# An antibody Fv against a Lentisphaerota phosphohistidine phosphatase

The binder covers a largely helical surface of a phosphohistidine phosphatase from Lentisphaerota, where charged side chains lie among leucines. Every structure and binding effect described here is predicted by computation, not measured.

Target: MLKLFLLRHAKSSWDDISFIDIERPLGKRGLKDAPNMGKYFIKDHKKPHIIISSPARRARETAELFSDTIEYKLDKIHYDQQIYEASLDELMHLIHKIDDAFEKVMLVGHNPGFTDLANHLTSETHIDNIPTCGLFAVGFDVKSWKKIEPGKGVFLFFDYPKKH

Starting Fv: VH: EVQLLESGGRLVQPGGSLTLSCAASGFTLSDYGMSWLRQAPGKGLEWVSGIGAYDSLTYYAASVKGRFTISRDNSKNTLYLQMNSLTADDTAVYYCAKNGLKGSTFLEFAYWGQGTLVTVSS VL: DIQMTQSPSTLSASVGDRVNITCRASQSILKYLAWYQQKPGKAPKFLMYKASTLHTGVPSRFSGSGSGTEFTLTISSLQPDDFATYYCQHSIMYPATFGQGTKVEIK

The predicted pose of the binder on its target:
Amino acid sequence: MLKLFLLRHAKSSWDDISFIDIERPLGKRGLKDAPNMGKYFIKDHKKPHIIISSPARRARETAELFSDTIEYKLDKIHYDQQIYEASLDELMHLIHKIDDAFEKVMLVGHNPGFTDLANHLTSETHIDNIPTCGLFAVGFDVKSWKKIEPGKGVFLFFDYPKKH
Amino acid sequence: EVQLLESGGRLVQPGGSLTLSCAASGFTLSDYGMSWLRQAPGKGLEWVSGIGAYDSLTYYAASVKGRFTISRDNSKNTLYLQMNSLTADDTAVYYCAKNGLKGSTFLEFAYWGQGTLVTVSS
Amino acid sequence: DIQMTQSPSTLSASVGDRVNITCRASQSILKYLAWYQQKPGKAPKFLMYKASTLHTGVPSRFSGSGSGTEFTLTISSLQPDDFATYYCQHSIMYPATFGQGTKVEIK
Repeated sequence: MLKLFLLRHAKSSWDDISFIDIERPLGKRGLKDAPNMGKYFIKDHKKPHIIISSPARRARETAELFSDTIEYKLDKIHYDQQIYEASLDELMHLIHKIDDAFEKVMLVGHNPGFTDLANHLTSETHIDNIPTCGLFAVGFDVKSWKKIEPGKGVFLFFDYPKKH
Repeated sequence: EVQLLESGGRLVQPGGSLTLSCAASGFTLSDYGMSWLRQAPGKGLEWVSGIGAYDSLTYYAASVKGRFTISRDNSKNTLYLQMNSLTADDTAVYYCAKNGLKGSTFLEFAYWGQGTLVTVSS
Repeated sequence: DIQMTQSPSTLSASVGDRVNITCRASQSILKYLAWYQQKPGKAPKFLMYKASTLHTGVPSRFSGSGSGTEFTLTISSLQPDDFATYYCQHSIMYPATFGQGTKVEIK
């Protein structure tokens, strides 16, 4: 079973309005939530085979804190500009191009694309919103990422900071 | 062996400009986060600017934002700091530092150069 | 920005003494604290990271503890090579900030 984990970046800060969007850092809540969500994840799940993150500062900081917590090597995080503010269609294109050597893949990125993707991949689960540092997991009973079809995903779990 | 060698520090007048260089050897510069730090005479350490691994994201302390620009030339394995609108508060020994982990933005300054002195005085 | 406050500013000690240096952050930095040693006229030397993990080649008499906002560097038995200024620094995110330093002097 292929497994896809969608991790929305943790809470960012708006304290310094001089930052352009891609430079906006995590806030205090985000710095706490990212490692905590890593702790909750590794209790019940094995590490992803690959983590692919948006290069936006808030996503990069989320991915590093999460990865450090689950003991995923930081130099193995892949950064892909295509995730930054990606549409549903762009995200579908990206997941179809994932190397089939990786069975468990985590994407770190942004709404609304991540919420749209989660709802698009499942037919029996509808969520209003993936909150910041929310983690949505879906499985597929296929052997290739290029065979992923809308509505064919099996909902695995949905976790987020307020659940704890 | 990781080595960092800063150069370009000199006496400049207030309002002047200066470019510092940091020649790196023993590692690929673009694989690591790099920073400039400074220490005014008799004072503590201050982080000044950083550049992330693999991409062009740059970071600045509030005291230098808008006046200083960090950059790198991967073909020369060299880090730069362009300093403009200098004031007496910028007088310091400037250090180049390398993050310990490849690709990381955690600010663990594992390797430092010897420093280069910048003096801003009339 | 996260402010780092170090104490004491100066500490007088003899060879063989146990030395503790305290570092406090203005907000939680979790475990993401580094320590540096600096001798006059030299660049800082990386001692440890993530509060308690020693850098390669650092003697085992150095240890670190703490998490959240309060951290301690301990030298269990001070040696002549340990007379220096020590800095803490949070490493969690940009911008990095340092404590003011603690000068460890011979008594």

Binder residues carry H: for the heavy chain or L: for the light chain, and target residues have no prefix. Numbering runs sequentially along each chain and follows no antibody scheme.

At the start, CDR-H2 meets Arg57 and Arg60, while CDR-H3 lies along Glu64, Leu65, Asp68, Leu74 and Asp75. The light chain reaches Lys28, Leu31 and Pro35 and shares Arg57, Leu65 and Asp68 with the heavy chain. Each variant is compared with the baseline, the best design up to that point.

## L:Tyr94→Arg

The L:Tyr94→Arg variant probably binds the target far worse than the starting design. In CDR-L3, L:Tyr94 makes a backbone hydrogen bond to Arg57, but the variant yields no reliable pose. Arginine has the same backbone groups, so the trouble presumably lies in the side chain: an aromatic ring is lost, and a positive charge arrives near the positive Arg57.

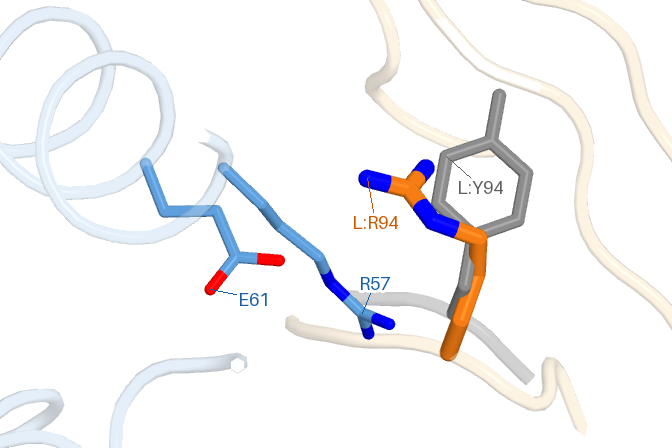
L:Tyr94→Arg overlaid on the baseline pose near Arg57 and Glu61, with the old side chain gray, the new one orange and target residues blue. In every panel, a dashed line is a polar contact in that particular model; the text goes by what most predictions agree on, which may be fewer bonds.

## L:Tyr94→Phe

Carrying L:Tyr94→Phe, the binder is predicted to bind far worse than the baseline. This swap keeps the ring, adds no charge and removes only the hydroxyl, yet the complex again cannot be modelled with confidence. Charge repulsion therefore cannot account for both results. The tyrosine hydroxyl may matter, although the backbone bond to Arg57 does not explain why. L:Tyr94 stays.

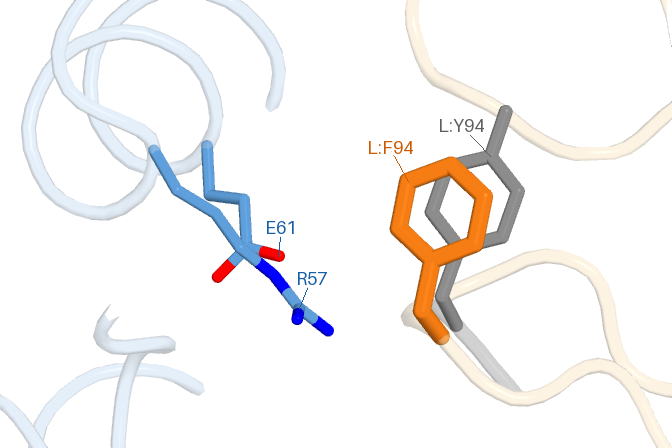
L:Tyr94→Phe with target residues Arg57 and Glu61.

## L:Met93→Phe

Introducing L:Met93→Phe increases the predicted affinity for the target. At this CDR-L3 position, methionine packs against Leu31 alone. Phenylalanine keeps that contact and also reaches Glu61, Glu64 and Leu65. Its broad ring plausibly covers more of the nonpolar surface offered by the leucines and the glutamates' carbon chains.

Elsewhere, H:Thr105 stops packing against Glu64, and H:Phe106 against Asp68, but the balance is still favorable. L:Phe93 joins the baseline.

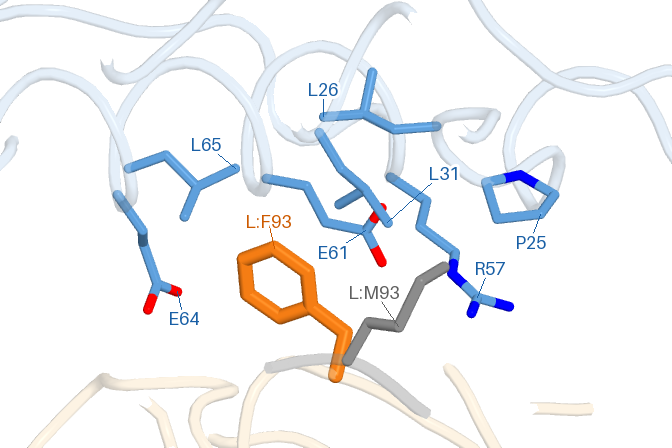
L:Met93→Phe with target residues Pro25, Leu26, Leu31, Arg57, Glu61, Glu64 and Leu65.

## H:Ser104→Pro

H:Ser104→Pro, in CDR-H3, greatly weakens predicted binding. In the baseline, H:Ser104 hydrogen-bonds to Glu64, whereas the proline variant has no dependable pose. Proline has neither a hydroxyl nor a backbone NH to offer a carboxylate, and its ring restricts the loop's shape. Either the lost bond or a distorted loop could be responsible. The serine is kept.

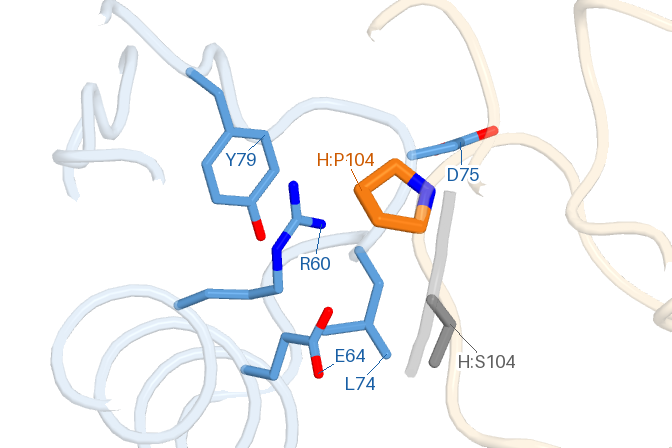
H:Ser104→Pro with target residues Arg60, Glu64, Leu74, Asp75 and Tyr79.

## L:Tyr32→Val

The L:Tyr32→Val variant looks, by prediction, like a much worse binder than the baseline. From CDR-L1, L:Tyr32 packs against Leu65 and Asp68 and hydrogen-bonds to Asp68. With valine, no convincing placement on the target emerges. Its short, branched side chain probably cannot span the space that the ring fills, and the swap is dropped.

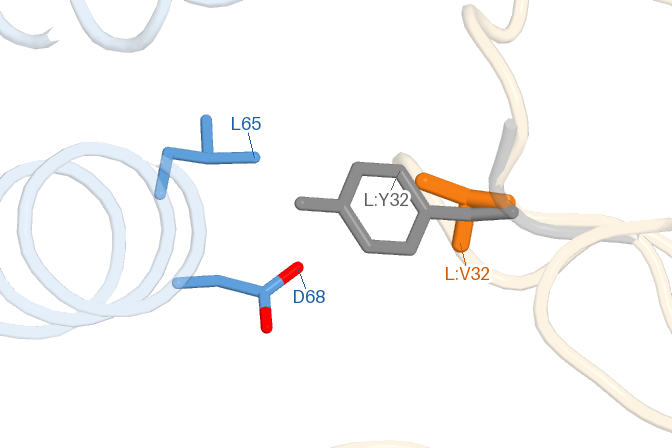
L:Tyr32→Val overlaid on the baseline pose near Leu65 and Asp68.

## H:Leu57→Ile

The H:Leu57→Ile variant probably binds the target worse than the baseline. H:Leu57, in CDR-H2, only grazes Ile22 and Glu23. Isoleucine grazes the same pair and Pro55 as well. Such faint contacts do not explain the decline, though isoleucine's branching next to the backbone may suit the loop less well. Leucine remains.

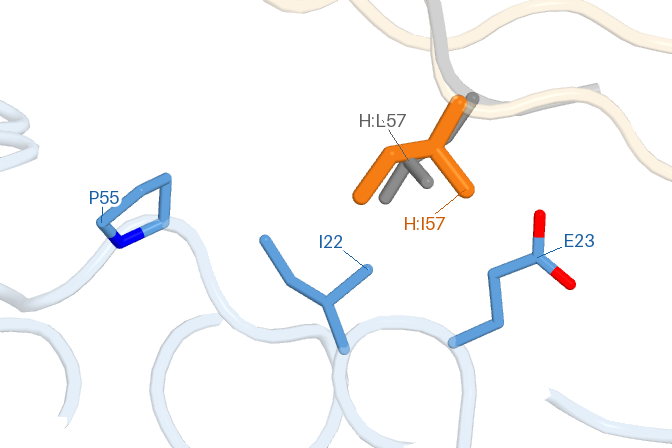
H:Leu57→Ile with target residues Ile22, Glu23 and Pro55.

## L:Tyr32→Trp

Carrying L:Tyr32→Trp, the binder is expected to bind better than the baseline. Tryptophan still packs against Asp68, but it gives up tyrosine's hydrogen bond to that residue and its contact with Leu65. The contacts alone thus do not account for the gain.

Taken with the valine result, this suggests that a large, flat side chain matters more here than the hydrogen bond. L:Trp32 joins L:Phe93 in the baseline.

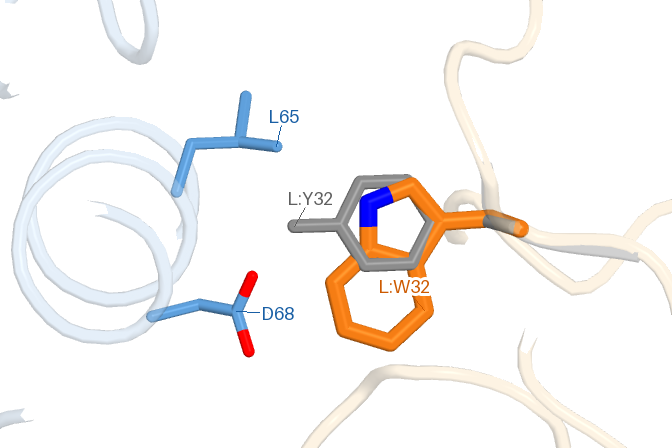
L:Tyr32→Trp with target residues Leu65 and Asp68.

## L:Lys50→Tyr

Introducing L:Lys50→Tyr sharply decreases the predicted affinity. This CDR-L2 lysine forms a salt bridge with Asp68 in the starting design, though it only brushes that residue in the current baseline. The tyrosine variant gives no trustworthy pose. Opposite charges attract even without close contact, so the lost charge may be the cause, and a bulky ring could also crowd the site.

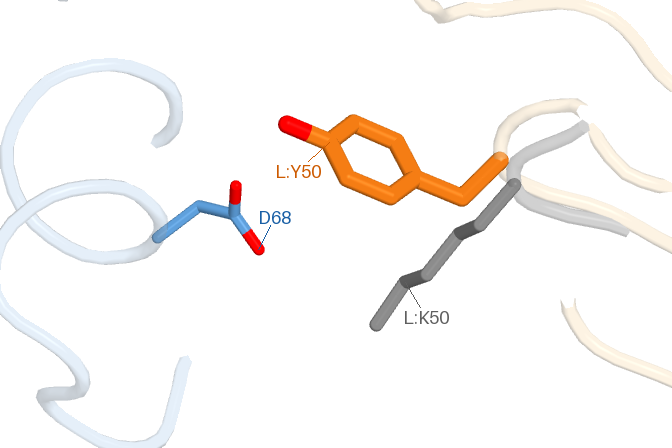
L:Lys50→Tyr overlaid on the baseline pose near Asp68.

## L:Lys50→Asn

L:Lys50→Asn greatly weakens computed binding. The light touch on Asp68 again gives way to a complex that cannot be placed reliably. Asparagine is small and polar, so bulk is not a shared explanation. Both replacements remove a long, positive side chain near an aspartate, which is the likelier cause. L:Lys50 stays.

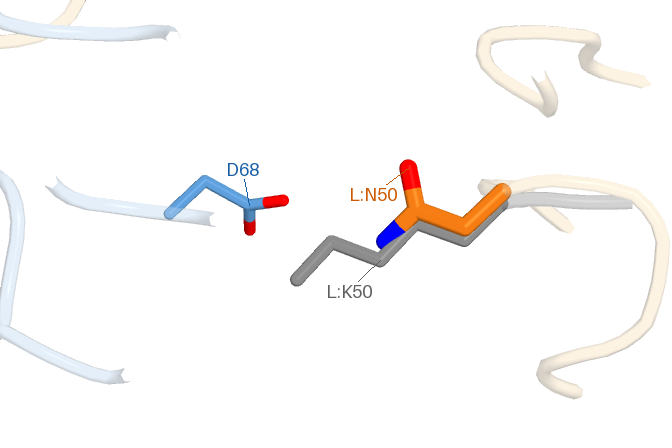
L:Lys50→Asn overlaid on the baseline pose near Asp68.

## H:Thr105→Asn

The H:Thr105→Asn variant looks, as modelled, like neither a better nor a worse binder than the baseline. In CDR-H3, H:Thr105 hydrogen-bonds to Glu64 through both backbone and side chain. Asparagine keeps both bonds and adds packing against Glu64, but neighboring H:Ser104 loses its own bond to that glutamate. The gain and loss may cancel, and the baseline keeps threonine.

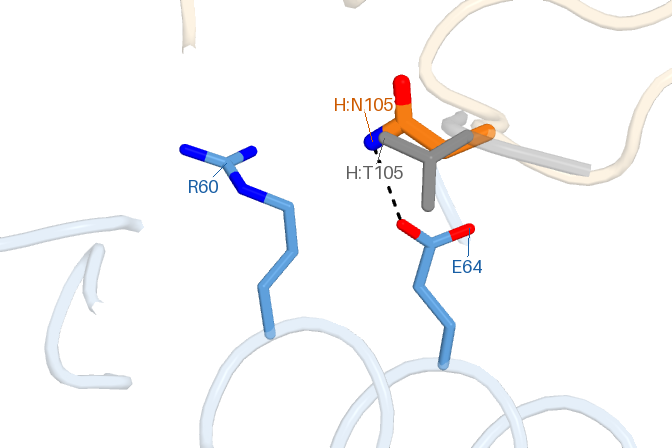
H:Thr105→Asn with target residues Arg60 and Glu64.

## H:Phe106→Tyr

The H:Phe106→Tyr variant probably binds the target far worse than the baseline. This CDR-H3 phenylalanine packs against Glu64, Leu65 and Leu74, while the tyrosine variant has no well-defined pose. The only addition is a hydroxyl, which may lack room or a hydrogen-bond partner beside the two leucines. H:Phe106 is retained.

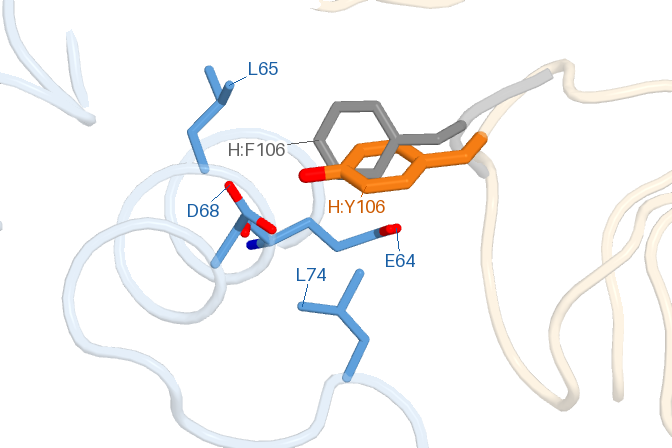
H:Phe106→Tyr overlaid on the baseline pose near Glu64, Leu65, Asp68 and Leu74.

## H:Thr105→Ser

Carrying H:Thr105→Ser, the binder is predicted to bind better than the baseline. Serine makes the same backbone and side-chain hydrogen bonds to Glu64, so the contacts do not reveal the source of the gain. Threonine, asparagine and serine all supply these bonds, and the smallest may simply fit most easily. H:Ser105 enters the baseline.

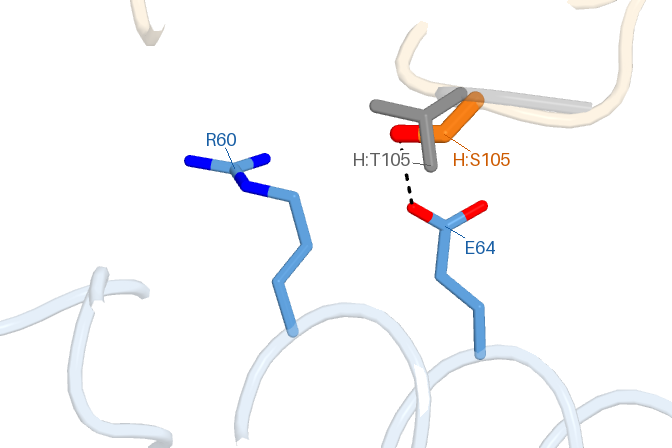
H:Thr105→Ser with target residues Arg60 and Glu64.

## H:Leu57→Ile on the updated baseline

Introducing H:Leu57→Ile, now alongside L:Trp32 and H:Ser105, again decreases the predicted affinity. In this baseline, H:Leu57 packs against Glu23 and Arg57, and isoleucine does the same. The contacts still offer no explanation, but a decline in two backgrounds suggests a preference for leucine's shape. The swap is dropped.

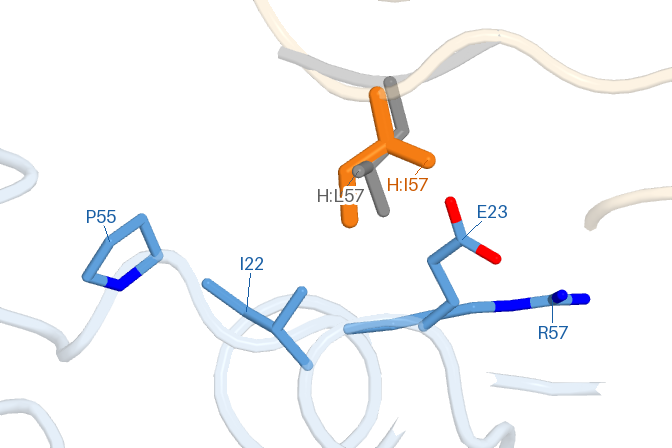
H:Leu57→Ile with target residues Ile22, Glu23, Pro55 and Arg57.

## H:Ser56→Ile

H:Ser56→Ile, in CDR-H2, greatly weakens predicted binding. The serine has only marginal contact with Arg60, yet isoleucine leaves the binder without a credible pose. That contact seems too slight to explain the result. A bulky, nonpolar side chain may crowd the arginine or disturb the loop. H:Ser56 stays.

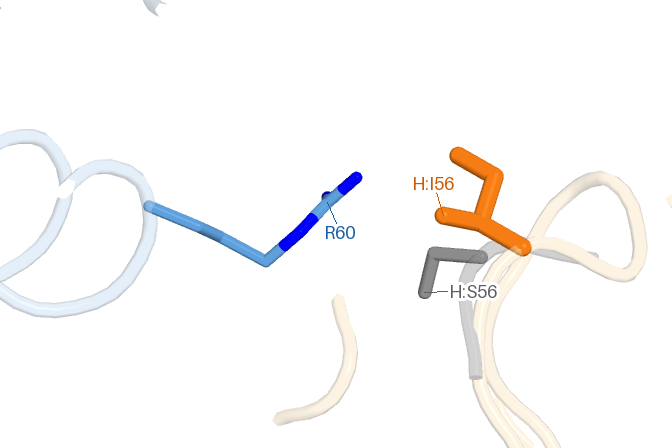
H:Ser56→Ile overlaid on the baseline pose near Arg60.

## The resulting design

The best design carries H:Thr105→Ser/L:Tyr32→Trp/L:Met93→Phe. It is predicted to bind far better than the starting Fv, with a confidently modelled interface.

Final Fv: VH: EVQLLESGGRLVQPGGSLTLSCAASGFTLSDYGMSWLRQAPGKGLEWVSGIGAYDSLTYYAASVKGRFTISRDNSKNTLYLQMNSLTADDTAVYYCAKNGLKGSSFLEFAYWGQGTLVTVSS VL: DIQMTQSPSTLSASVGDRVNITCRASQSILKWLAWYQQKPGKAPKFLMYKASTLHTGVPSRFSGSGSGTEFTLTISSLQPDDFATYYCQHSIFYPATFGQGTKVEIK

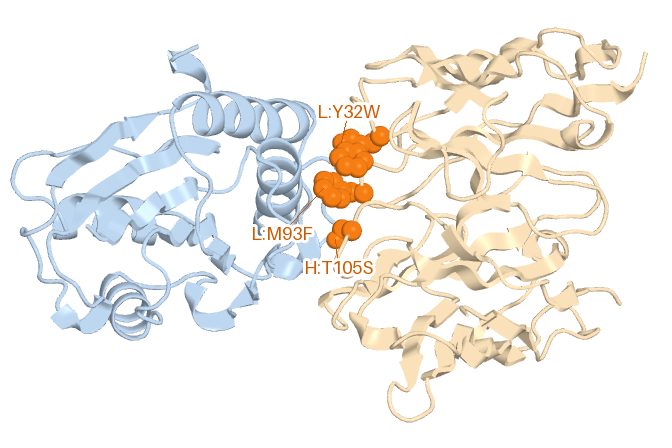
The whole final complex, with the target pale blue, the binder pale orange and the side chains that differ from the start as orange spheres.

## What this target wants from a binder

The predictions favor aromatic side chains over the helix bearing Glu64, Leu65 and Asp68. L:Phe93 spans Leu31, Glu61, Glu64 and Leu65, H:Phe106 covers Glu64, Leu65 and Leu74, and L:Trp32 rests on Asp68.

They also favor polar partners for the acidic residues. Glu64 suits small hydrogen-bond donors at H:Ser104 and H:Ser105. Asp68 forms salt bridges with L:Lys50 and L:Lys31 in the final model, although only L:Lys50 is tested by swaps. Around Arg57, the preferred residues are L:Tyr94 and H:Leu57, with a small H:Ser56 near Arg60.

The predictions argue against removing the L:Lys50 charge, shrinking L:Trp32 to valine, placing proline at H:Ser104, or putting isoleucine at H:Ser56 or H:Leu57. Even conservative swaps need care, since removing the hydroxyl of L:Tyr94 or adding one to H:Phe106 each causes a large predicted loss of binding.